# A nanobody against an SCP2 domain-containing protein

A leucine on a short helix sat at the middle of this site, surrounded by acidic side chains from the helix itself and from neighbouring strands and loops. The target was an SCP2 domain-containing protein from Actinomycetota, possibly just one domain of it, and the binder was a 122-residue nanobody.

Target sequence: MHTTTAIDATSLVLYQHLARRMNHLEEHFRLLGEADMTVAIVVKAPAYTFTVQLVFEELRCEGLDAVTSDEAKLADFQLVGDLASWNAMFDDIVTNGAASGDFTINSLALRGNRISCEGTDPMGLDKFSRFNQTLQDFLDGAAHIDLTRSNV

Starting binder: QVQLVESGGGLVQAGGSLRLSCAASGLTGSIRNMGWFRQAPGKEREFVAAISRDGVTAYADSVKGRFTISRDNSKNTQYLQMNSLKPEDTAVYYCAATRRPGRLNPRGVAYWGQGTQVTVSS

Folding the sequences together gives this model.
Amino acid sequence: MHTTTAIDATSLVLYQHLARRMNHLEEHFRLLGEADMTVAIVVKAPAYTFTVQLVFEELRCEGLDAVTSDEAKLADFQLVGDLASWNAMFDDIVTNGAASGDFTINSLALRGNRISCEGTDPMGLDKFSRFNQTLQDFLDGAAHIDLTRSNV
Amino acid sequence: QVQLVESGGGLVQAGGSLRLSCAASGLTGSIRNMGWFRQAPGKEREFVAAISRDGVTAYADSVKGRFTISRDNSKNTQYLQMNSLKPEDTAVYYCAATRRPGRLNPRGVAYWGQGTQVTVSS
Repeated sequence: MHTTTAIDATSLVLYQHLARRMNHLEEHFRLLGEADMTVAIVVKAPAYTFTVQLVFEELRCEGLDAVTSDEAKLADFQLVGDLASWNAMFDDIVTNGAASGDFTINSLALRGNRISCEGTDPMGLDKFSRFNQTLQDFLDGAAHIDLTRSNV
Repeated sequence: QVQLVESGGGLVQAGGSLRLSCAASGLTGSIRNMGWFRQAPGKEREFVAAISRDGVTAYADSVKGRFTISRDNSKNTQYLQMNSLKPEDTAVYYCAATRRPGRLNPRGVAYWGQGTQVTVSS
């Protein structure tokens, strides 16, 4: 069953909001520990692919860029999935305040096989395991986007 | 703590080839990605090519198919083979190195070389 989500996983603006939120919540992210990862998120829609690179340093998202598919391969790891898979996570986040159960990024990537965690450097790829909760809390920020103010 | 030294620039006729080298010295274990930028007079410095320590490459569209980046980790050296050169490739070419994975952008470059002039005459 599909639900309509207000979240656009192929919008750079989404990730800009998530980064701004994280960067104003350092005490929350301090509880998870400092992070050090460069992550590409790859969203495959039917007619196009959207790719964004995120840089996490210490308690902050310090970098955010739309990138090419070649550039995404330079990241520590890529998270690759079709739009429906990403929508399933964001729908859960919006509905429940955070991703849960089978819709966490960890479940979608490791057990659900709906998102592929890809990388060529084992040390980079290991960072997904080490920092997935920080990444999930970052993505969960979608629950706090005020859609009545977005002026669609 | 890392020094980058370019060599191999010069004057070449259109259609010709040049091979740039960039040797790194110092605390080279900190280097993650290496690459090249170029800057023509009056223009912004632009990305040319990047290579990760395990050989993953990325190229600017304007050079794809004509330029090949490679890296010899045992010598801490990267190379840019430039074939089918055009007058618009004329620029100062800068070796760049980062401490972090990801795309090369000027803000994230930790170490720059001094630059080597490449001039392509028609």

All structures and binding effects described here came from computational prediction, with no laboratory test. Numbering runs sequentially along each chain and follows no antibody scheme. Every substitution was made in the binder, on the current lead, which at first was the starting sequence.

In the starting model, binder CDR2 lay along the target helix carrying D70, E71, K73 and L74, and framework K64 formed a salt bridge with target D70. Binder CDR3, including R100 to R103, spanned the helix and the adjacent strands.

## CDR3 between the helix and the strands

Introduced into the binder, R103->F gave a predicted affinity that was severely compromised. The arginine had lain against target D65, V67 and E71, forming a salt bridge with E71 and a backbone hydrogen bond to Q53. Phenylalanine kept none of this and only grazed E71 and L74. The rigid ring may have displaced the loop backbone, and new hydrogen bonds from binder R100 and P101 did not compensate.

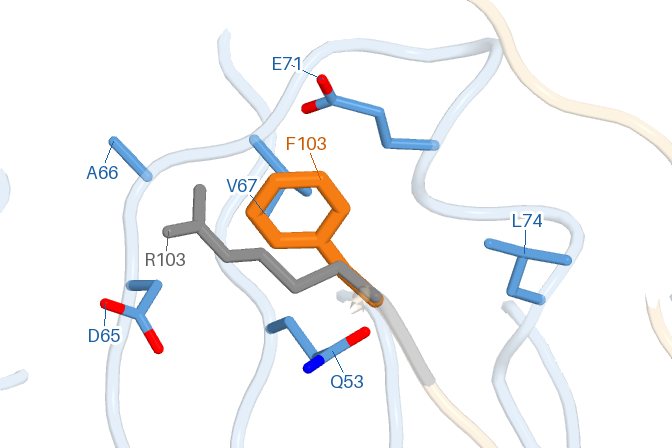
R103->F near target Q53, D65, V67, E71 and L74, with the old side chain gray, the new one orange and target residues blue. Here and below, any dashes link polar atoms that lie close in one sampled model; some don't hold up in repeat predictions, and the text doesn't count them.

The call for R100->N + P101->T + R103->L was that predicted binding was sharply down. The model could not place this binder reliably. Neutral asparagine could not reproduce the salt bridges from R100 to target D36 and E57, and the proline resting on target T38, A75 and D76 was gone too. With R103 also replaced, no single cause could be assigned.

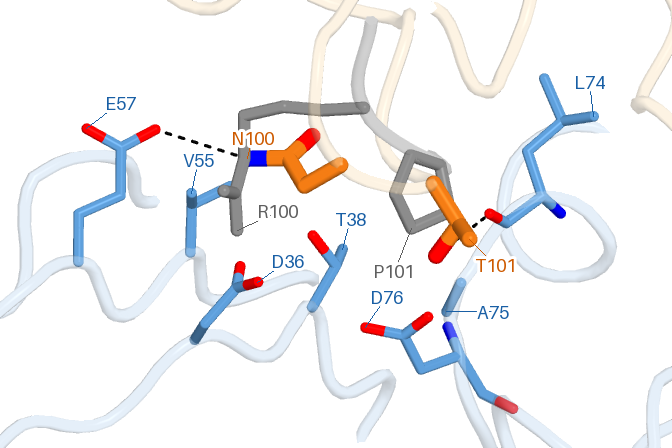
P101->T and R100->N beside target D36, T38, E57, A75 and D76.

With G108->R, the modelled complex seemed more tightly bound. Glycine had made no lasting contact, whereas arginine hydrogen-bonded to the backbone of target E62, and binder R103 gained a salt bridge with target D65. A long, positive hydrogen-bond donor plausibly suited these acidic strands. This design became the current lead.

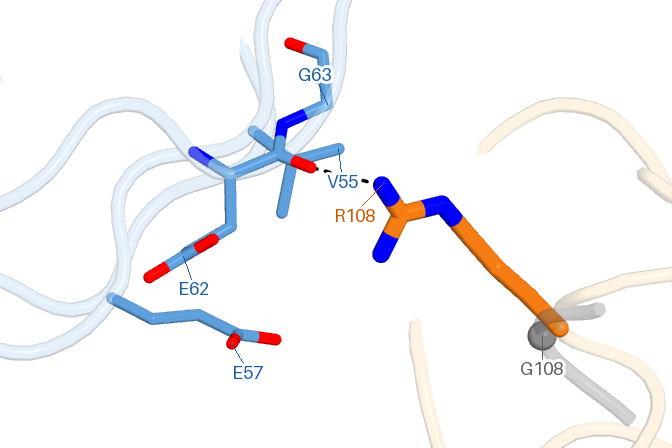
G108->R beside target V55, E57, E62 and G63.

A50->S + P101->F + N105->F was flagged as far lower in predicted affinity. No dependable pose emerged. Binder A50 and N105 had only brushed target L74 and D65, respectively, while P101 had fitted against T38, A75 and D76. The added aromatic rings may have crowded this largely polar surface.

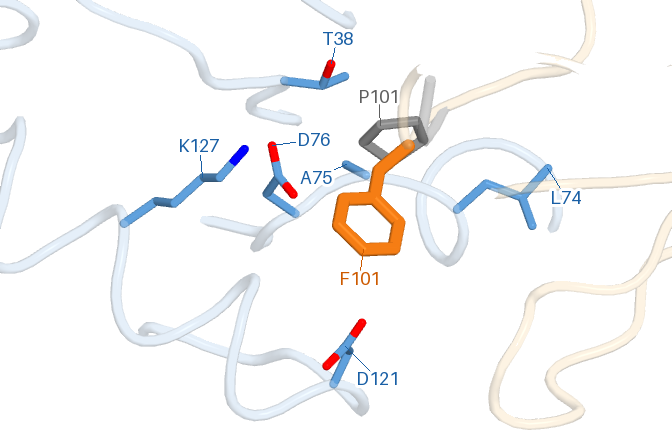
P101->F among target T38, L74, A75, D76 and D121.

## CDR2 and the surface around L74

Once in the binder, D54->G + V109->S gave a greatly weakened predicted affinity. In the lead, D54 touched target D121 and hydrogen-bonded to its backbone despite their like charges. Glycine made no stable contact, and position 109 made none before or after. Binder V56 also lost target L74, and P101 lost T38 and A75. Removing the repulsion may have been worth less than the support the aspartate provided.

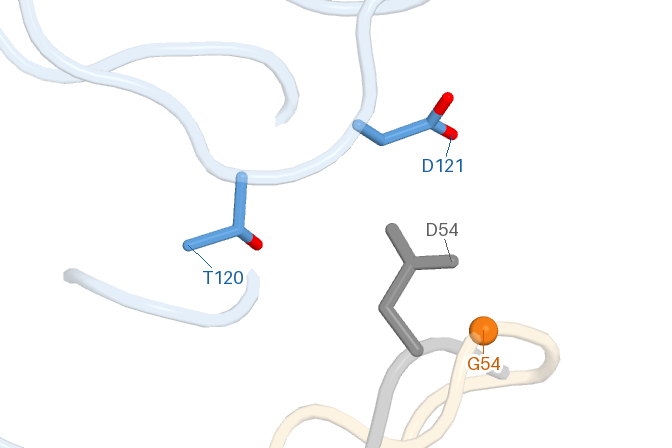
D54->G opposite target T120 and D121.

For R103->G + R108->G, the call was that computed binding was down. G103 preserved the backbone bond to target Q53 but gave up the side-chain contacts with D65, V67 and E71, and G108 lost the bond to E62. Binder F47, T57 and Y59 picked up contacts on the target helix. The loss probably reflected, in part, the undoing of the earlier gain at 108.

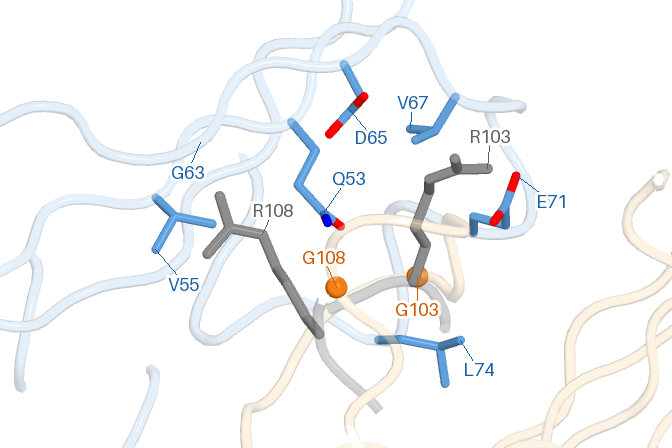
R103->G and R108->G near target Q53, V55, D65, V67 and E71.

With N33->R + G102->R + R108->Q, the predicted complex seemed much more loosely bound. Its pose was unresolved. Binder N33 had skimmed target L74, and G102 had joined that leucine through a backbone-to-backbone hydrogen bond. Arginines may have been too bulky for such a close approach, though the R108 side chain that reached target E62 was replaced as well.

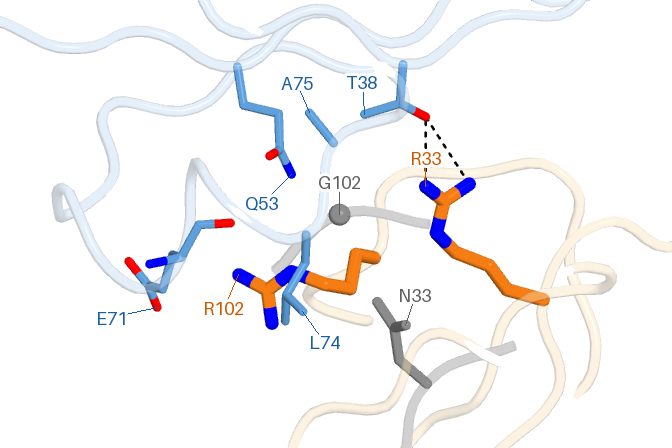
G102->R and N33->R around target T38, Q53, E71, L74 and A75.

The affinity prediction for A50->R + R108->Y fell steeply. Again the binder found no trustworthy placement. The design put a large charged residue where alanine had just reached hydrophobic target L74, and took a positive charge away from the acidic strands. Either could have been responsible.

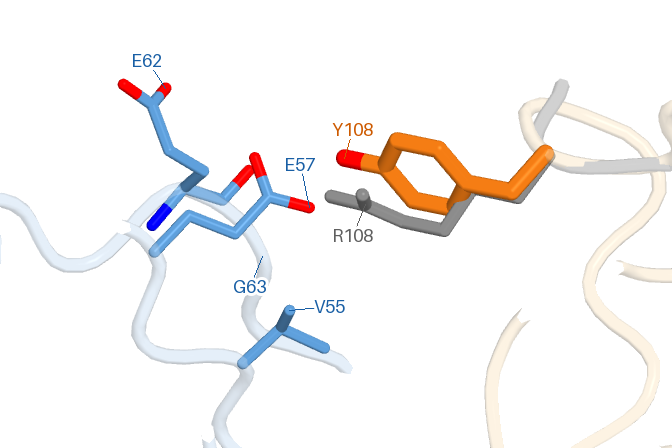
R108->Y near target V55, E57, E62 and G63, with the variant laid onto the earlier design's pose.

Introducing N33->I + P101->N gave an improved predicted affinity. Isoleucine settled against target L74, which asparagine had only skimmed. N101 kept proline's contacts with target A75 and D76, and added hydrogen bonds to D76 and D121 and a backbone bond to T38. Binder D54 gained contact with target T120, while R103 lost its salt bridge to E71. Both new side chains appeared to match their surroundings, hydrophobic in one case and polar in the other, so neither could take sole credit. Both were carried into the current lead.

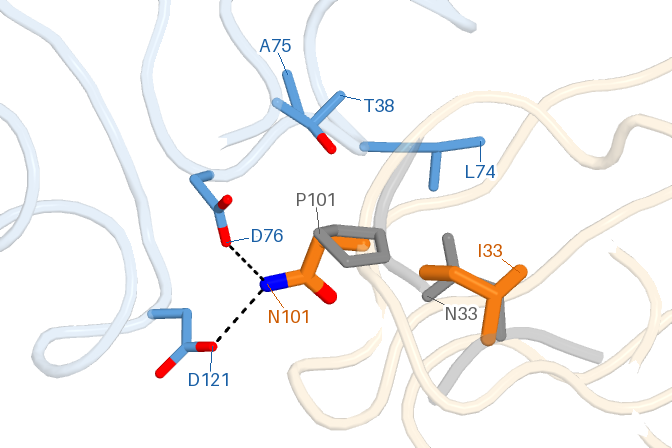
P101->N and N33->I beside target T38, L74, A75, D76 and D121.

## The helix face and the strand edge

The call on A58->L + R108->Y was that modelled binding was far down. L58 kept alanine's contacts with target D70 and E71 and also reached L74. In the current lead, R108 lay on target V55 and formed a salt bridge with E57 besides its bond to E62. Tyrosine merely brushed G63, L64 and D65, and that loss seemed the likelier cause.

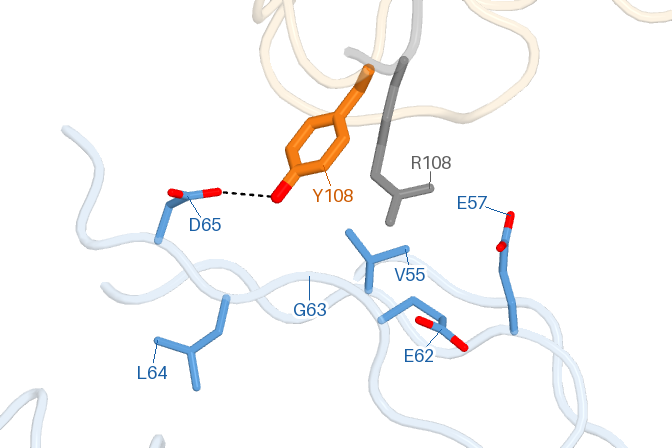
R108->Y along target V55, E57 and E62 to D65.

With I33->V + R103->E, the complex was predicted to be more loosely bound. The shorter valine no longer held target L74. Glutamate lost the backbone bond to target Q53, the salt bridge with D65 and the contacts with V67 and E71, staying only faintly in touch with Q53 and V55. Repulsion from the nearby acids may have shifted the loop.

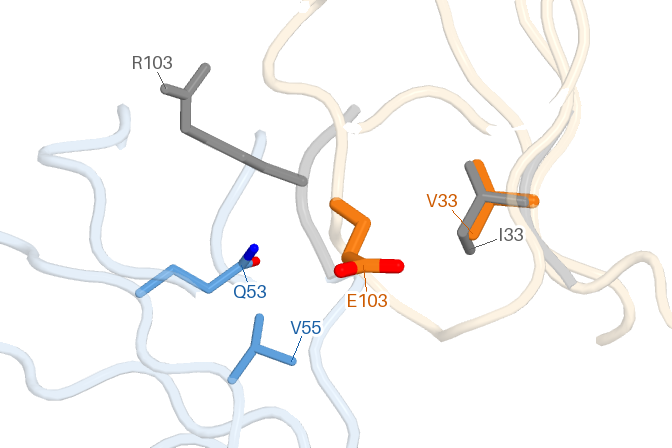
R103->E and I33->V with target Q53 and V55, the old binder laid onto the new pose.

V56->Y + R103->K registered as about flat in predicted affinity. Tyrosine kept valine's contacts with target K73 and T120 but not L74. Lysine retained the backbone bond to target Q53 and lay against V67 and E71, without the D65 salt bridge, and binder D54 gained a hydrogen bond to target T120. That salt bridge therefore looked dispensable, though the changes could have offset each other. The lead was unchanged.

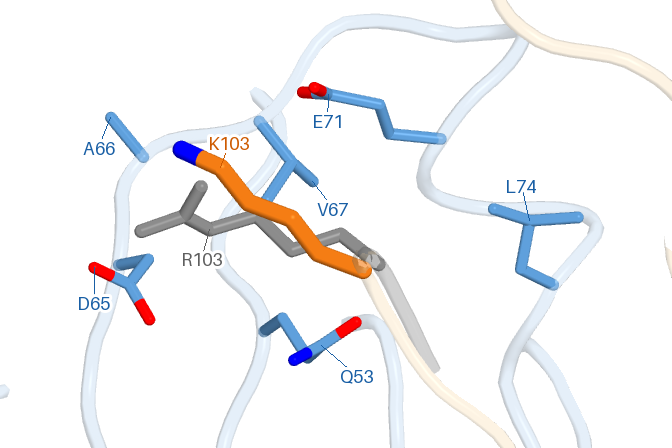
R103->K near target Q53, D65, V67, E71 and L74.

Placed in the binder, S52->R + G102->F left the expected affinity badly compromised. Where serine had hardly reached target L74, arginine lay against it and hydrogen-bonded to T120 and the backbones of K73 and A75. F102 also touched L74, but glycine's backbone bond to it disappeared, as did the bond from binder D54 to the target D121 backbone. The extra bulk seemed to have cost the close main-chain fit.

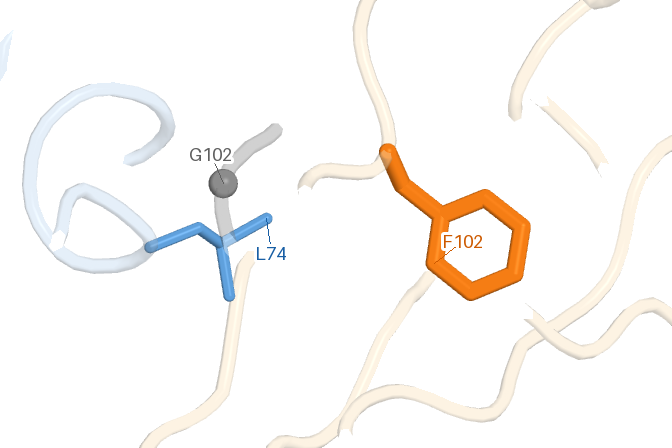
G102->F at target L74, with the old binder laid onto the new pose.

For S52->L + R108->Q, predicted binding was called sharply down. Leucine made fuller contact with target L74 than serine had, but glutamine kept none of arginine's hold on target V55, E57 and E62. Binder D54 also lost its bond to the target D121 backbone. The shorter, neutral side chain at 108 was a likely cause, with crowding at 52 possibly contributing.

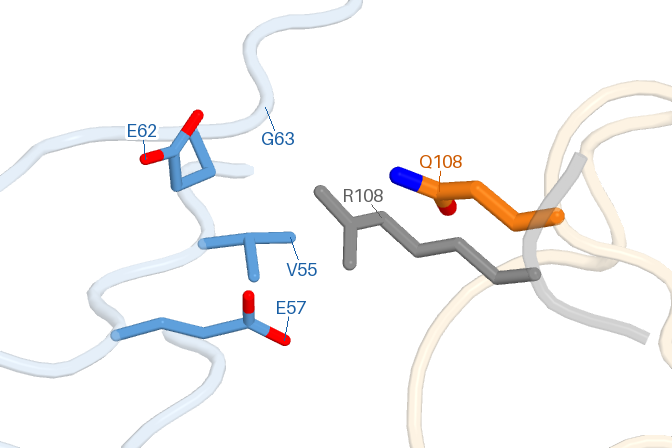
R108->Q beside target V55, E57, E62 and G63.

## Around target D76, D121 and E71

With D54->S + A58->Y + N101->K, the computed complex seemed far more loosely bound. No credible pose was found. Lysine might have complemented target D76 and D121 in charge, but it replaced a compact amide already hydrogen-bonded to both. The design also removed binder D54 and put a large ring against target D70 and E71, so the cause stayed open.

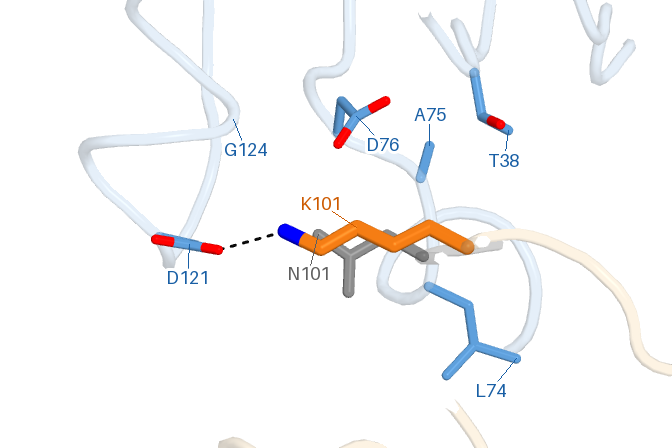
N101->K among target T38, A75, D76 and D121.

The predicted affinity flag for S52->T + D54->L + N101->D pointed steeply down. T52 gained contact with target L74, and L54 touched D121 without aspartate's hydrogen bond. D101 kept the backbone bond to target T38 but traded the hydrogen bonds to D76 and D121 for like-charge proximity, probably a costly exchange. Binder I33 and V56 both lost target L74.

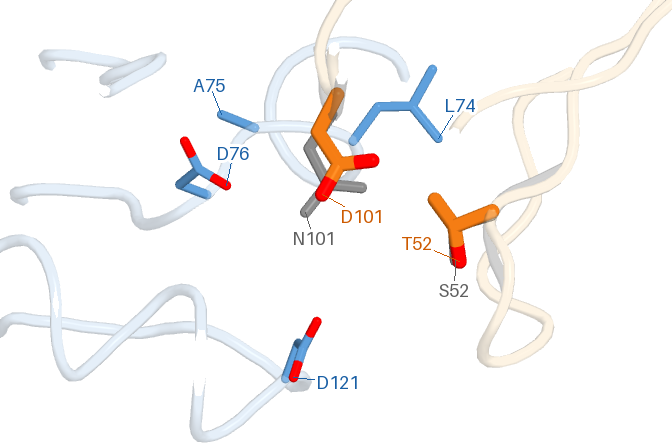
N101->D and S52->T near target L74, A75, D76 and D121.

Introduced together, R32->K + T57->Y + R103->A gave a predicted affinity that was improved. Binder R32 had no persistent contact in the lead, whereas K32 formed a salt bridge with target D121. Position 57 only grazed target D70 before and after. A103 gave up target D65 and V67 but kept the backbone bond to Q53 and the contact with E71, suggesting that backbone placement mattered more there than charge. The new salt bridge was a plausible source of the gain, though it was never isolated. This design became the current lead.

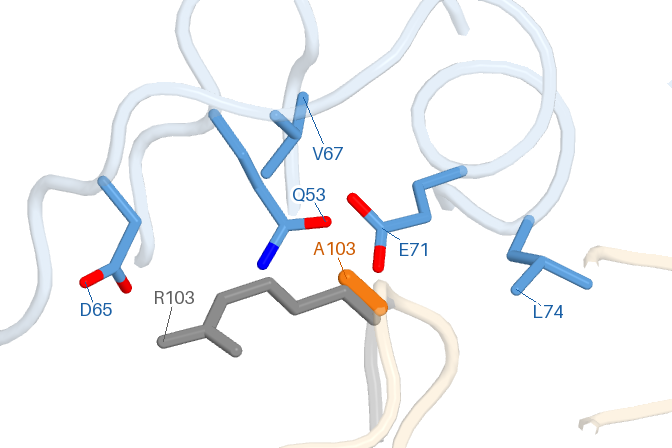
R103->A beside target Q53, D65, V67, E71 and L74.

## The assembled interface

That last design was the best overall, carrying R32->K + N33->I + T57->Y + P101->N + R103->A + G108->R. It was predicted to bind far better than the start, and its interface was modelled with confidence.

Final binder: QVQLVESGGGLVQAGGSLRLSCAASGLTGSIKIMGWFRQAPGKEREFVAAISRDGVYAYADSVKGRFTISRDNSKNTQYLQMNSLKPEDTAVYYCAATRRNGALNPRRVAYWGQGTQVTVSS

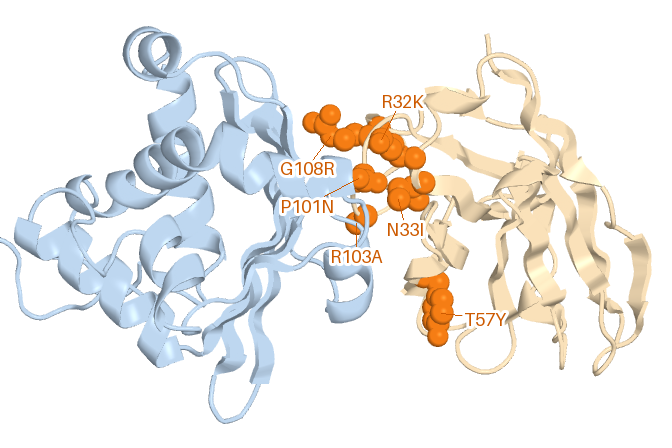
The whole final complex, with the target pale blue, the binder pale orange and side chains that differ from the start as orange spheres.

The predictions favored hydrophobic side chains of moderate size around target L74, as at binder I33 and V56, with glycine at 102 allowing a backbone bond to the leucine. They favored positive residues that reached the surrounding acids: binder R100 to target D36 and E57, R108 to E57 and the E62 backbone, K32 to D121, and K64 to D70. Of these, only the gain from R108 was shown in isolation. Between target D76 and D121, the preferred residue was a neutral hydrogen-bond donor, asparagine at 101. Position 103 could be small or basic, with the better designs keeping its backbone bond to target Q53.

The predictions disfavored phenylalanine at 103. They also went against designs that replaced R100, R108 or D54, put acids at 101 or 103, or added bulk at 50, 52, 58, 101 or 102, although these substitutions were always judged in combinations.